# Reading a nanobody interface on a bacterial deaminase

The target is a bacterial deaminase: MTLTQILTDRAPRPMGPYSQAVRLGDMIFVSGQLPLDERGNLIGSGDIRIQTKAVLENLGTILKEAGSSLEKVAKTTVFLANLDDFVAMNEVYAHMFSSPYPARSTVEVSRFPGHILIEIDCIALA

The starting nanobody, numbered sequentially rather than by an antibody scheme: DVQLVESGGGLVQPGGSLRLSCAASESISSLDWLAWYRQGPGEQRELVAVIGSRGNANYADSVKGRFTISRDNAKNMVYLLMSNLRPEDTAVYYCNRFGYDPWGQGTQVTVSS

A model of the two together, with the target as the first chain:
Amino acid sequence: MTLTQILTDRAPRPMGPYSQAVRLGDMIFVSGQLPLDERGNLIGSGDIRIQTKAVLENLGTILKEAGSSLEKVAKTTVFLANLDDFVAMNEVYAHMFSSPYPARSTVEVSRFPGHILIEIDCIALA
Amino acid sequence: DVQLVESGGGLVQPGGSLRLSCAASESISSLDWLAWYRQGPGEQRELVAVIGSRGNANYADSVKGRFTISRDNAKNMVYLLMSNLRPEDTAVYYCNRFGYDPWGQGTQVTVSS
């Protein structure tokens, strides 16, 4: 089994030594998404609800390039700048997934650049 | 309320070099990510380089190996050293705090043969 790179211009391009996503067998591993548009401009500065939506849309766009979708996500990891944003993040998150929901970890990180409040990565079925 | 003012643009021949400067109105030592963006004629603004508070830098593929971003916290300055310039690098270049909205007027870089 070998890793296959997944890359789409419809989501933020990698700005470093990593892939947007990789496929290994029946699984797709998607790098942590920030609330950026495909040109690197921040969406929803300082607004956790707008940023959560933007991040999940980026994940969905990358998964679509791989022939998958948010409905096939098995696991997410949610990184928050501040756990006080958990309820607001969760409200948006709940609208983007349906039962059975992905397994999830949610943690607070020491900091993100600027007014970025959230990052989410995922593992999905191909 | 940090204001960032870009300068150093100009007309340059292909293969030439320029150093852009970004002067901050207040201390940048506590700011994490600082960035250069550019907007070519008829194009949307795009991210070209970022630098963190510890000096770690990342670049868009189109400029990697040719551009160098740096910061001087003592002088409240961010720089973009552009080498081996190409006509497609022609754009208005903007310095911005990564994730903030008000943009300066930018500085024009024109690379013409």

Every structure and outcome here is computed by a structure prediction model, with no binding measured.

## The CDR loops

Does the nanobody gain or lose affinity with histidine in place of both Asn58 and Tyr100? In the starting design, our first reference, Asn58 rests against the target's Met15, and Tyr100 against its Gly114 and His115.

Prediction: It loses affinity. The model cannot place this design reliably, so neither swap can be singled out.

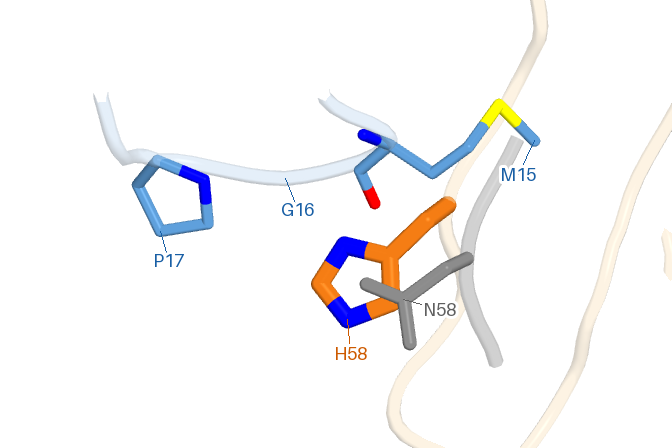
Histidine in place of Asn58 beside the target's Met15, Gly16 and Pro17, with the old side chain gray, the new one orange and target residues blue. In every panel, a dashed line is a polar contact in that particular model; the text counts only contacts that most of the models share.

Does tryptophan in place of Phe98 enhance binding? This CDR3 phenylalanine sits against the target's Leu36, Pro113 and Ile116.

Prediction: No, it reduces binding. No dependable pose emerges. Tryptophan suits nonpolar surroundings, but its larger ring may not fit here.

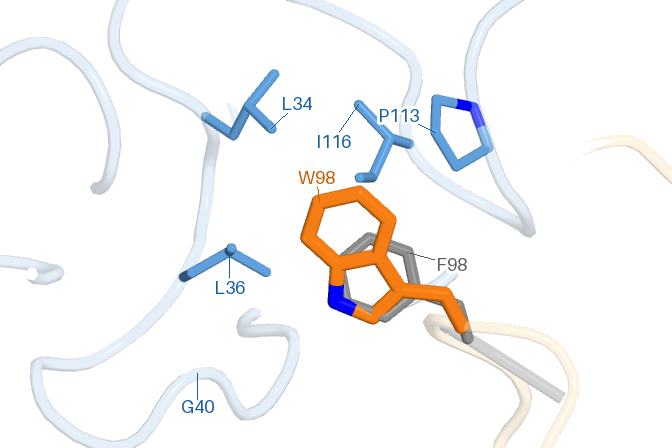
Tryptophan in place of Phe98, with the target's Leu36, Pro113 and Ile116.

Is there any benefit from aspartate in place of Tyr59 plus asparagine in place of Phe98? Tyr59, in CDR2, only grazes the target's Met15, while Phe98 covers the patch around its Leu36.

Prediction: None, the pair is a liability. The pose is uncertain. A small polar amide plausibly makes a poor substitute for a hydrophobic ring, though the aspartate could contribute.

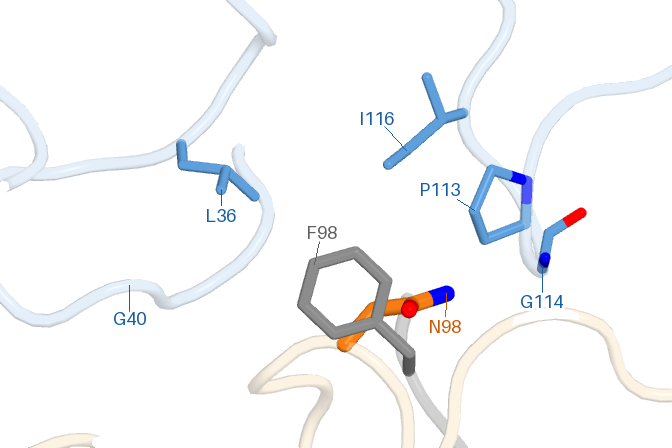
Asparagine in place of Phe98, with the target's Leu36, Pro113 and Ile116.

Which way does affinity move with glutamate in place of Asp32 and tyrosine in place of Phe98? Asp32, in CDR1, lies against the target's Arg111 and forms a salt bridge with it. Phe98 meets the same nonpolar patch.

Prediction: Affinity falls. Again the model finds no convincing arrangement. Both swaps are conservative, but either a longer acid or an added hydroxyl might upset a close fit.

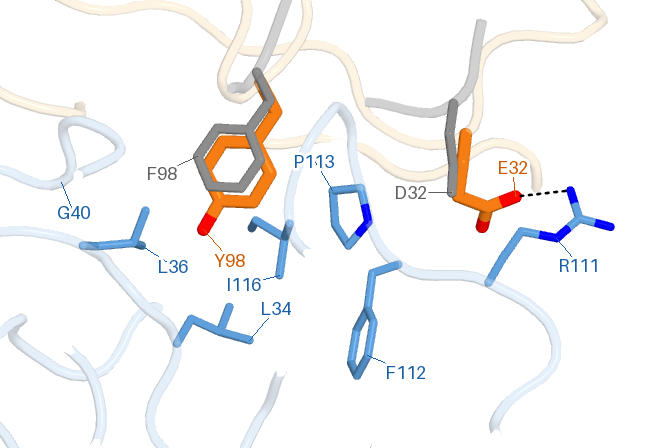
Glutamate in place of Asp32 and tyrosine in place of Phe98, with the target's Arg111, Leu36 and Pro113.

Is binding enhanced by asparagine in place of Asp32 with leucine in place of Asn58? The old residues meet the target's Arg111 and Met15, respectively.

Prediction: No, binding is about the same. Asparagine gives up the charge and leucine adds a nonpolar surface, but without a trustworthy pose we cannot tell whether the effects cancel or are both small.

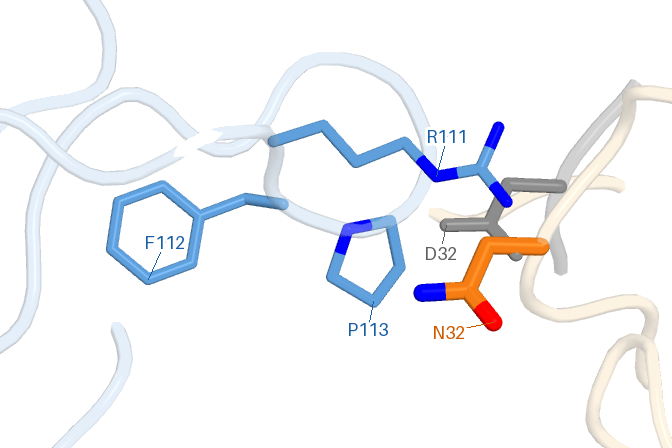
Asparagine in place of Asp32, near the target's Arg111, Phe112 and Pro113.

Any benefit from lysine in place of Arg54? This CDR2 arginine has no lasting contact with the target.

Prediction: No benefit, no harm. Lysine keeps the charge and likewise stays off the target. Elsewhere, the nanobody's Arg45 adds a hydrogen bond to the target's Asn41, while its Gln44 loses one to Arg39 and its Phe98 slips off Ile116. The starting design remains the reference.

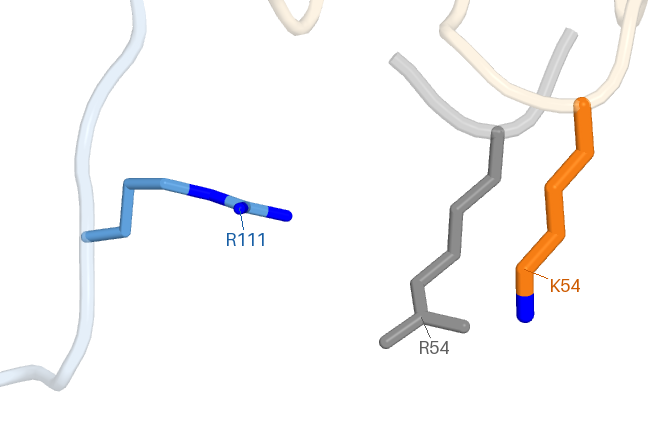
Lysine in place of Arg54, with the target's Arg111.

## CDR1 and CDR2, facing Arg111 and the Met15 loop

Is affinity gained or lost with methionine in place of the nanobody's Leu34 and tyrosine in place of Asn58? Leu34, in CDR1, makes no steady contact, and Asn58 touches only the target's Met15.

Prediction: It is gained, and this design becomes the reference. Tyr58 spreads across the target's Met15, Gly16 and Pro17, while Met34 stays off the target. The nanobody's Trp33 loses contact with Pro113, and its Phe98 with Ile116. A flat ring against glycine and proline is a plausible source of the gain, though the two swaps are not separated.

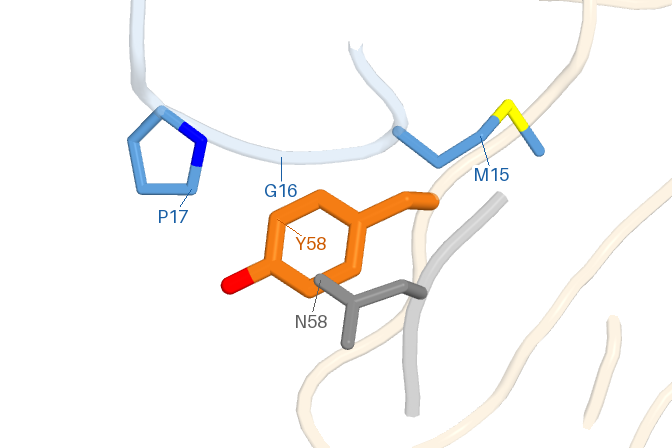
Tyrosine in place of Asn58, with the target's Met15, Gly16 and Pro17.

Does isoleucine in place of the new Tyr58 enhance binding? The tyrosine spans the target's Met15 through Pro17.

Prediction: No, it reduces binding. Isoleucine reaches only Met15. Being hydrophobic is apparently not enough, and the ring's breadth probably matters.

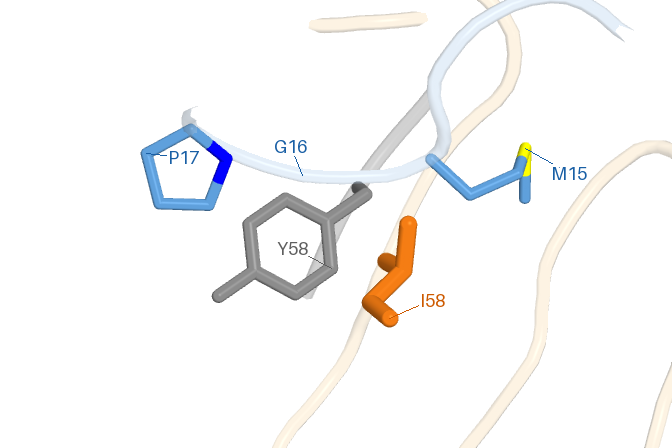
Isoleucine in place of Tyr58, with the target's Met15, Gly16 and Pro17.

Does the nanobody benefit from valine in place of Asp32? The aspartate still pairs with the target's Arg111.

Prediction: No, it is a major liability. The model no longer settles on a pose. Valine can form neither a salt bridge nor side-chain hydrogen bonds. Since the earlier design carrying asparagine here held level, polarity may count for more than charge alone, though that design had a second swap.

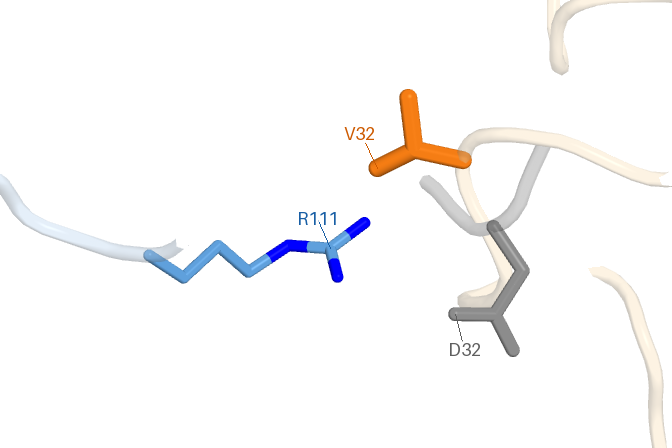
Valine in place of Asp32, overlaid on the earlier design's pose, with the target's Arg111.

## CDR3 and CDR2, facing the His115 and Met15 loops

What happens to affinity with alanine in place of Gly99? This CDR3 glycine makes a backbone-to-backbone hydrogen bond with the target's His115.

Prediction: It rises sharply, giving a new reference. Ala99 keeps that bond and nestles against the target's Leu42 and Ile116, although the nanobody's Tyr37 loses its hydrogen bond to the backbone of Gly40. The added methyl probably fills a small nonpolar gap, and may also stiffen the loop.

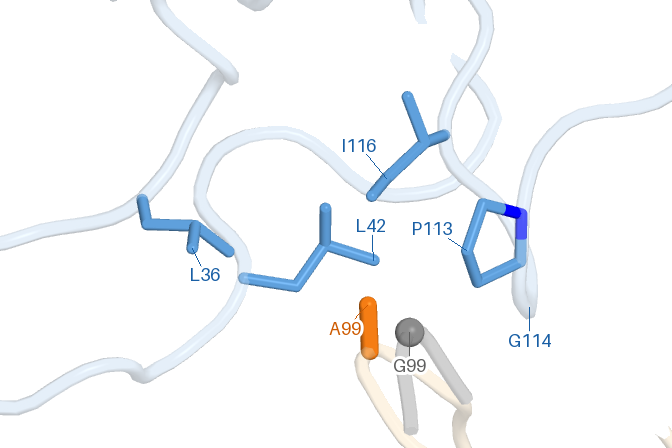
Alanine in place of Gly99, with the target's Leu42 and Ile116.

Do aspartate in place of Tyr59 and tryptophan in place of Tyr100 enhance binding? Tyr59 brushes the target's Met15, and Tyr100 lies on its Gly114 and His115.

Prediction: No, binding is essentially unaltered. Both new residues keep the old contacts. The nanobody's Val50 and Ala60 now meet Met15, and its Asp101 hydrogen bonds to His115, for no net gain. Aspartate's apparent tolerance here points to asparagine at 98 as the problem in their earlier pairing.

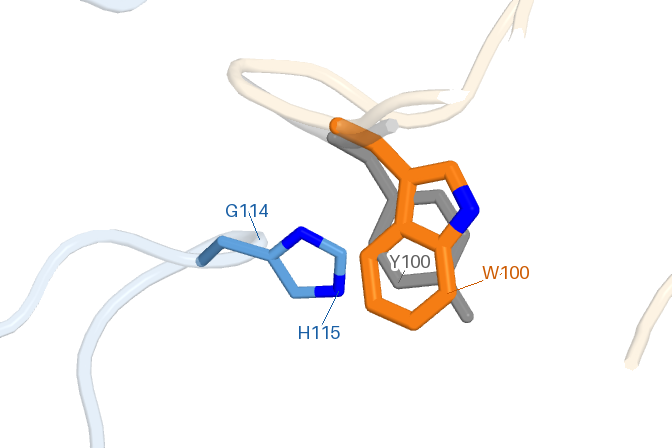
Tryptophan in place of Tyr100, with the target's Gly114 and His115.

Any benefit from valine in place of Phe98 with leucine in place of Tyr100? In the reference, Phe98 contacts the target's Leu36 and Pro113, and Tyr100 its Gly114 and His115.

Prediction: None, the pair is a severe liability. Val98 keeps Pro113 and gains a backbone hydrogen bond with Gly114, but no longer reaches Leu36. Leu100 retains only His115. Uncovering Leu36 is a likely cost, although either swap could be responsible.

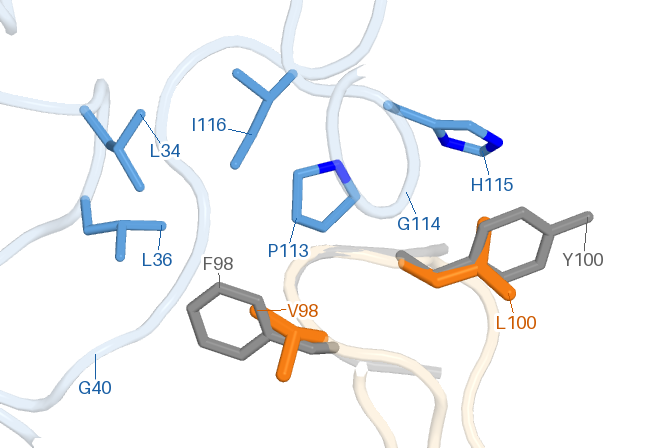
Valine in place of Phe98 and leucine in place of Tyr100, with the target's Leu36, Pro113, Gly114 and His115.

Does affinity rise or fall with threonine in place of Tyr58 and isoleucine in place of Tyr59? The first tyrosine covers the target's Met15 through Pro17, and the second only skims Met15.

Prediction: It falls. Thr58 touches Met15 and hydrogen bonds to its backbone but leaves Gly16 and Pro17, while Ile59 makes no steady contact. Met15 also loses the nanobody's Leu47 and picks up Phe98. The new bond seemingly cannot make up for the lost packing.

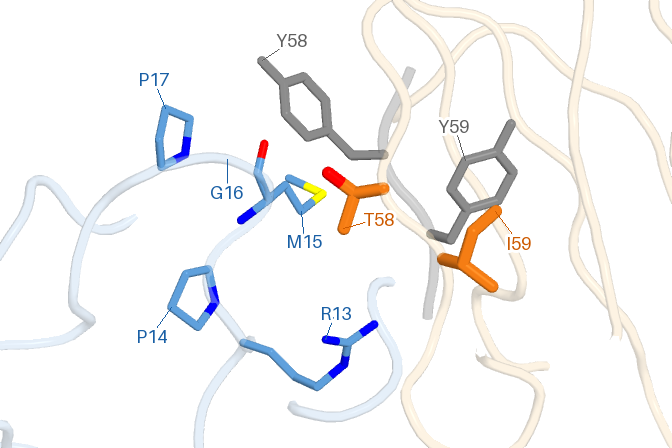
Threonine in place of Tyr58 and isoleucine in place of Tyr59, with the target's Met15, Gly16 and Pro17.

Does threonine in place of Asp101 enhance binding? This CDR3 aspartate hydrogen bonds to the target's Ser45.

Prediction: No, binding stays about level. Threonine bonds to the target's His115 instead. Trading one polar partner for another looks like an even exchange, suggesting the charge is dispensable.

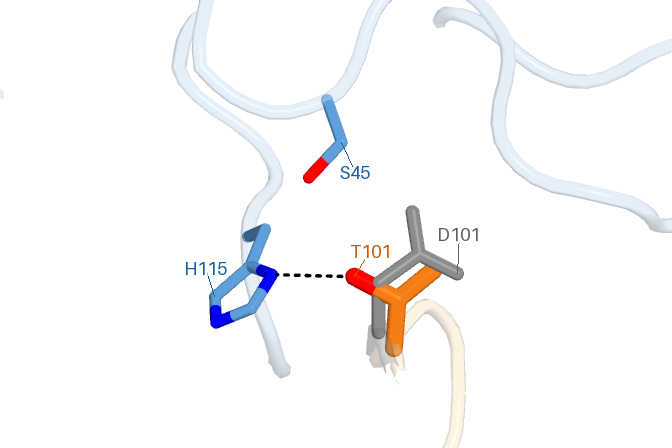
Threonine in place of Asp101, with the target's Ser45 and His115.

Is there a benefit from tryptophan in place of Ser30 with arginine in place of Tyr58? Ser30, in CDR1, has no stable contact, while Tyr58 lies along the target's Met15 loop.

Prediction: None, the pair does heavy damage. Trp30 only brushes the target's Arg111, and Arg58 keeps Met15 and Gly16 but misses Pro17. A flexible, charged side chain may suit this nonpolar stretch poorly, but the bulky tryptophan could share the blame.

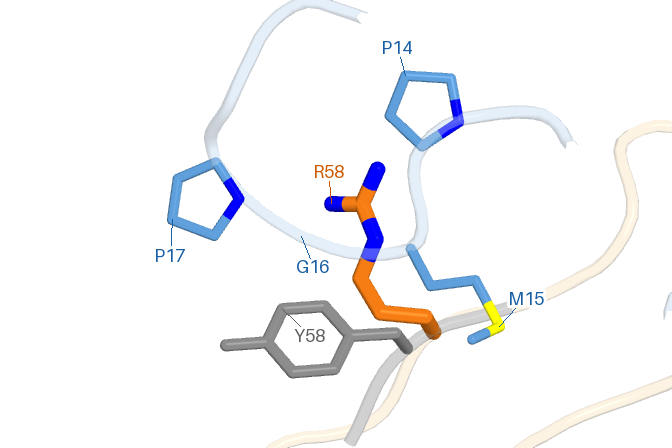
Arginine in place of Tyr58, with the target's Met15, Gly16 and Pro17.

Does the nanobody gain or lose affinity with serine in place of Tyr100? The ring rests on the target's Gly114 and His115.

Prediction: It gains affinity, and this design is the new reference. Serine hardly touches either residue, but the nanobody's Asp101 gains a hydrogen bond to His115 and its Tyr37 recovers the bond to Gly40's backbone. A small side chain may let the loop settle better. The Asp101 bond alone is an unlikely explanation, since it also appeared in the tryptophan design without a gain.

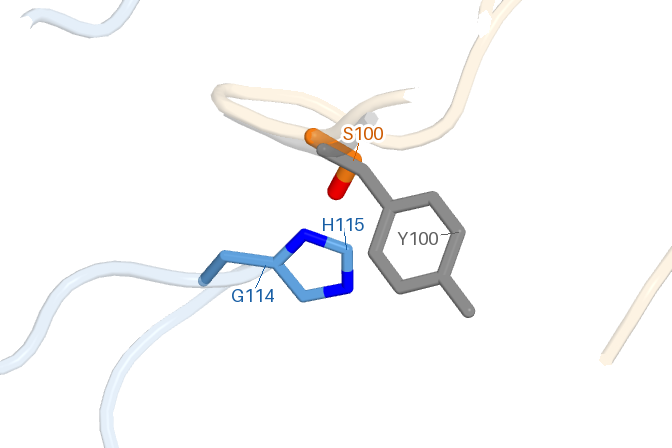
Serine in place of Tyr100, with the target's Gly114 and His115.

With Ala99 and Ser100 now present, does isoleucine in place of Tyr58 enhance binding? The tyrosine still covers the target's Met15, Gly16 and Pro17.

Prediction: No, it reduces binding. Isoleucine again holds only Met15, and a new contact from the nanobody's Phe98 to that methionine does not compensate. The preference for the ring appears to survive the CDR3 changes.

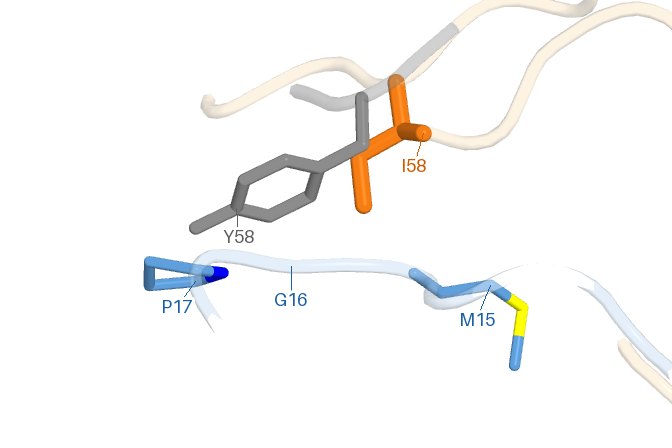
Isoleucine in place of Tyr58, beside the target's Met15, Gly16 and Pro17.

## The whole interface

The best design carries Met34, Tyr58, Ala99 and Ser100. It has a confidently modelled interface and is predicted to bind far better than the start.

Its sequence: DVQLVESGGGLVQPGGSLRLSCAASESISSLDWMAWYRQGPGEQRELVAVIGSRGNAYYADSVKGRFTISRDNAKNMVYLLMSNLRPEDTAVYYCNRFASDPWGQGTQVTVSS

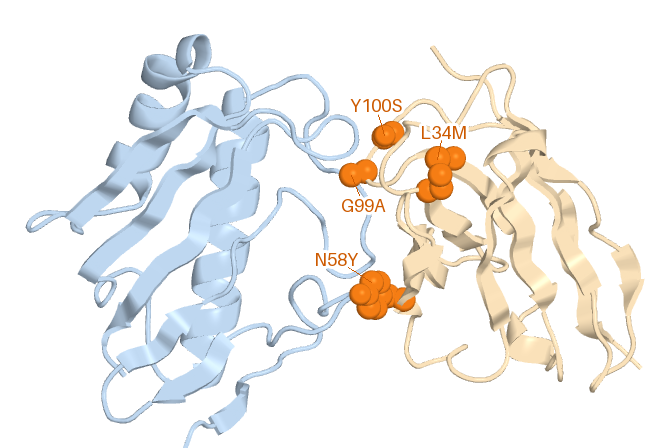
The final complex, with the target pale blue, the nanobody pale orange and the side chains that differ from the start as orange spheres.

For this target, the predictions favor a broad aromatic ring at nanobody position 58, lying across the target's Met15, Gly16 and Pro17. Designs with isoleucine, threonine or arginine there all fall short of tyrosine. In CDR3, they favor phenylalanine at 98 against the target's Leu36 and Pro113, where every design with a replacement fares worse. Alanine at 99 supplies a methyl for Ile116 while its backbone bonds to His115. Position 100 does best with a small serine despite the lost packing, and 101 accepts either aspartate or threonine as a hydrogen-bonding partner.

The framework carries part of the modelled interface too. The nanobody's Tyr37, Gln44, Arg45, Glu46 and Leu47 engage the target's Arg39 to Asn41 stretch, largely through hydrogen bonds, and Leu47 also meets Met15. In CDR1, Trp33 is back against Pro113. None of these residues is swapped, so their side-chain preferences remain untested.

The predictions argue against shrinking or enlarging Phe98, giving up the ring at 58, or putting a hydrophobic residue like valine at 32. Keeping Asp32 is the cautious choice, even though its salt bridge to the target's Arg111 is not among the best design's steady contacts.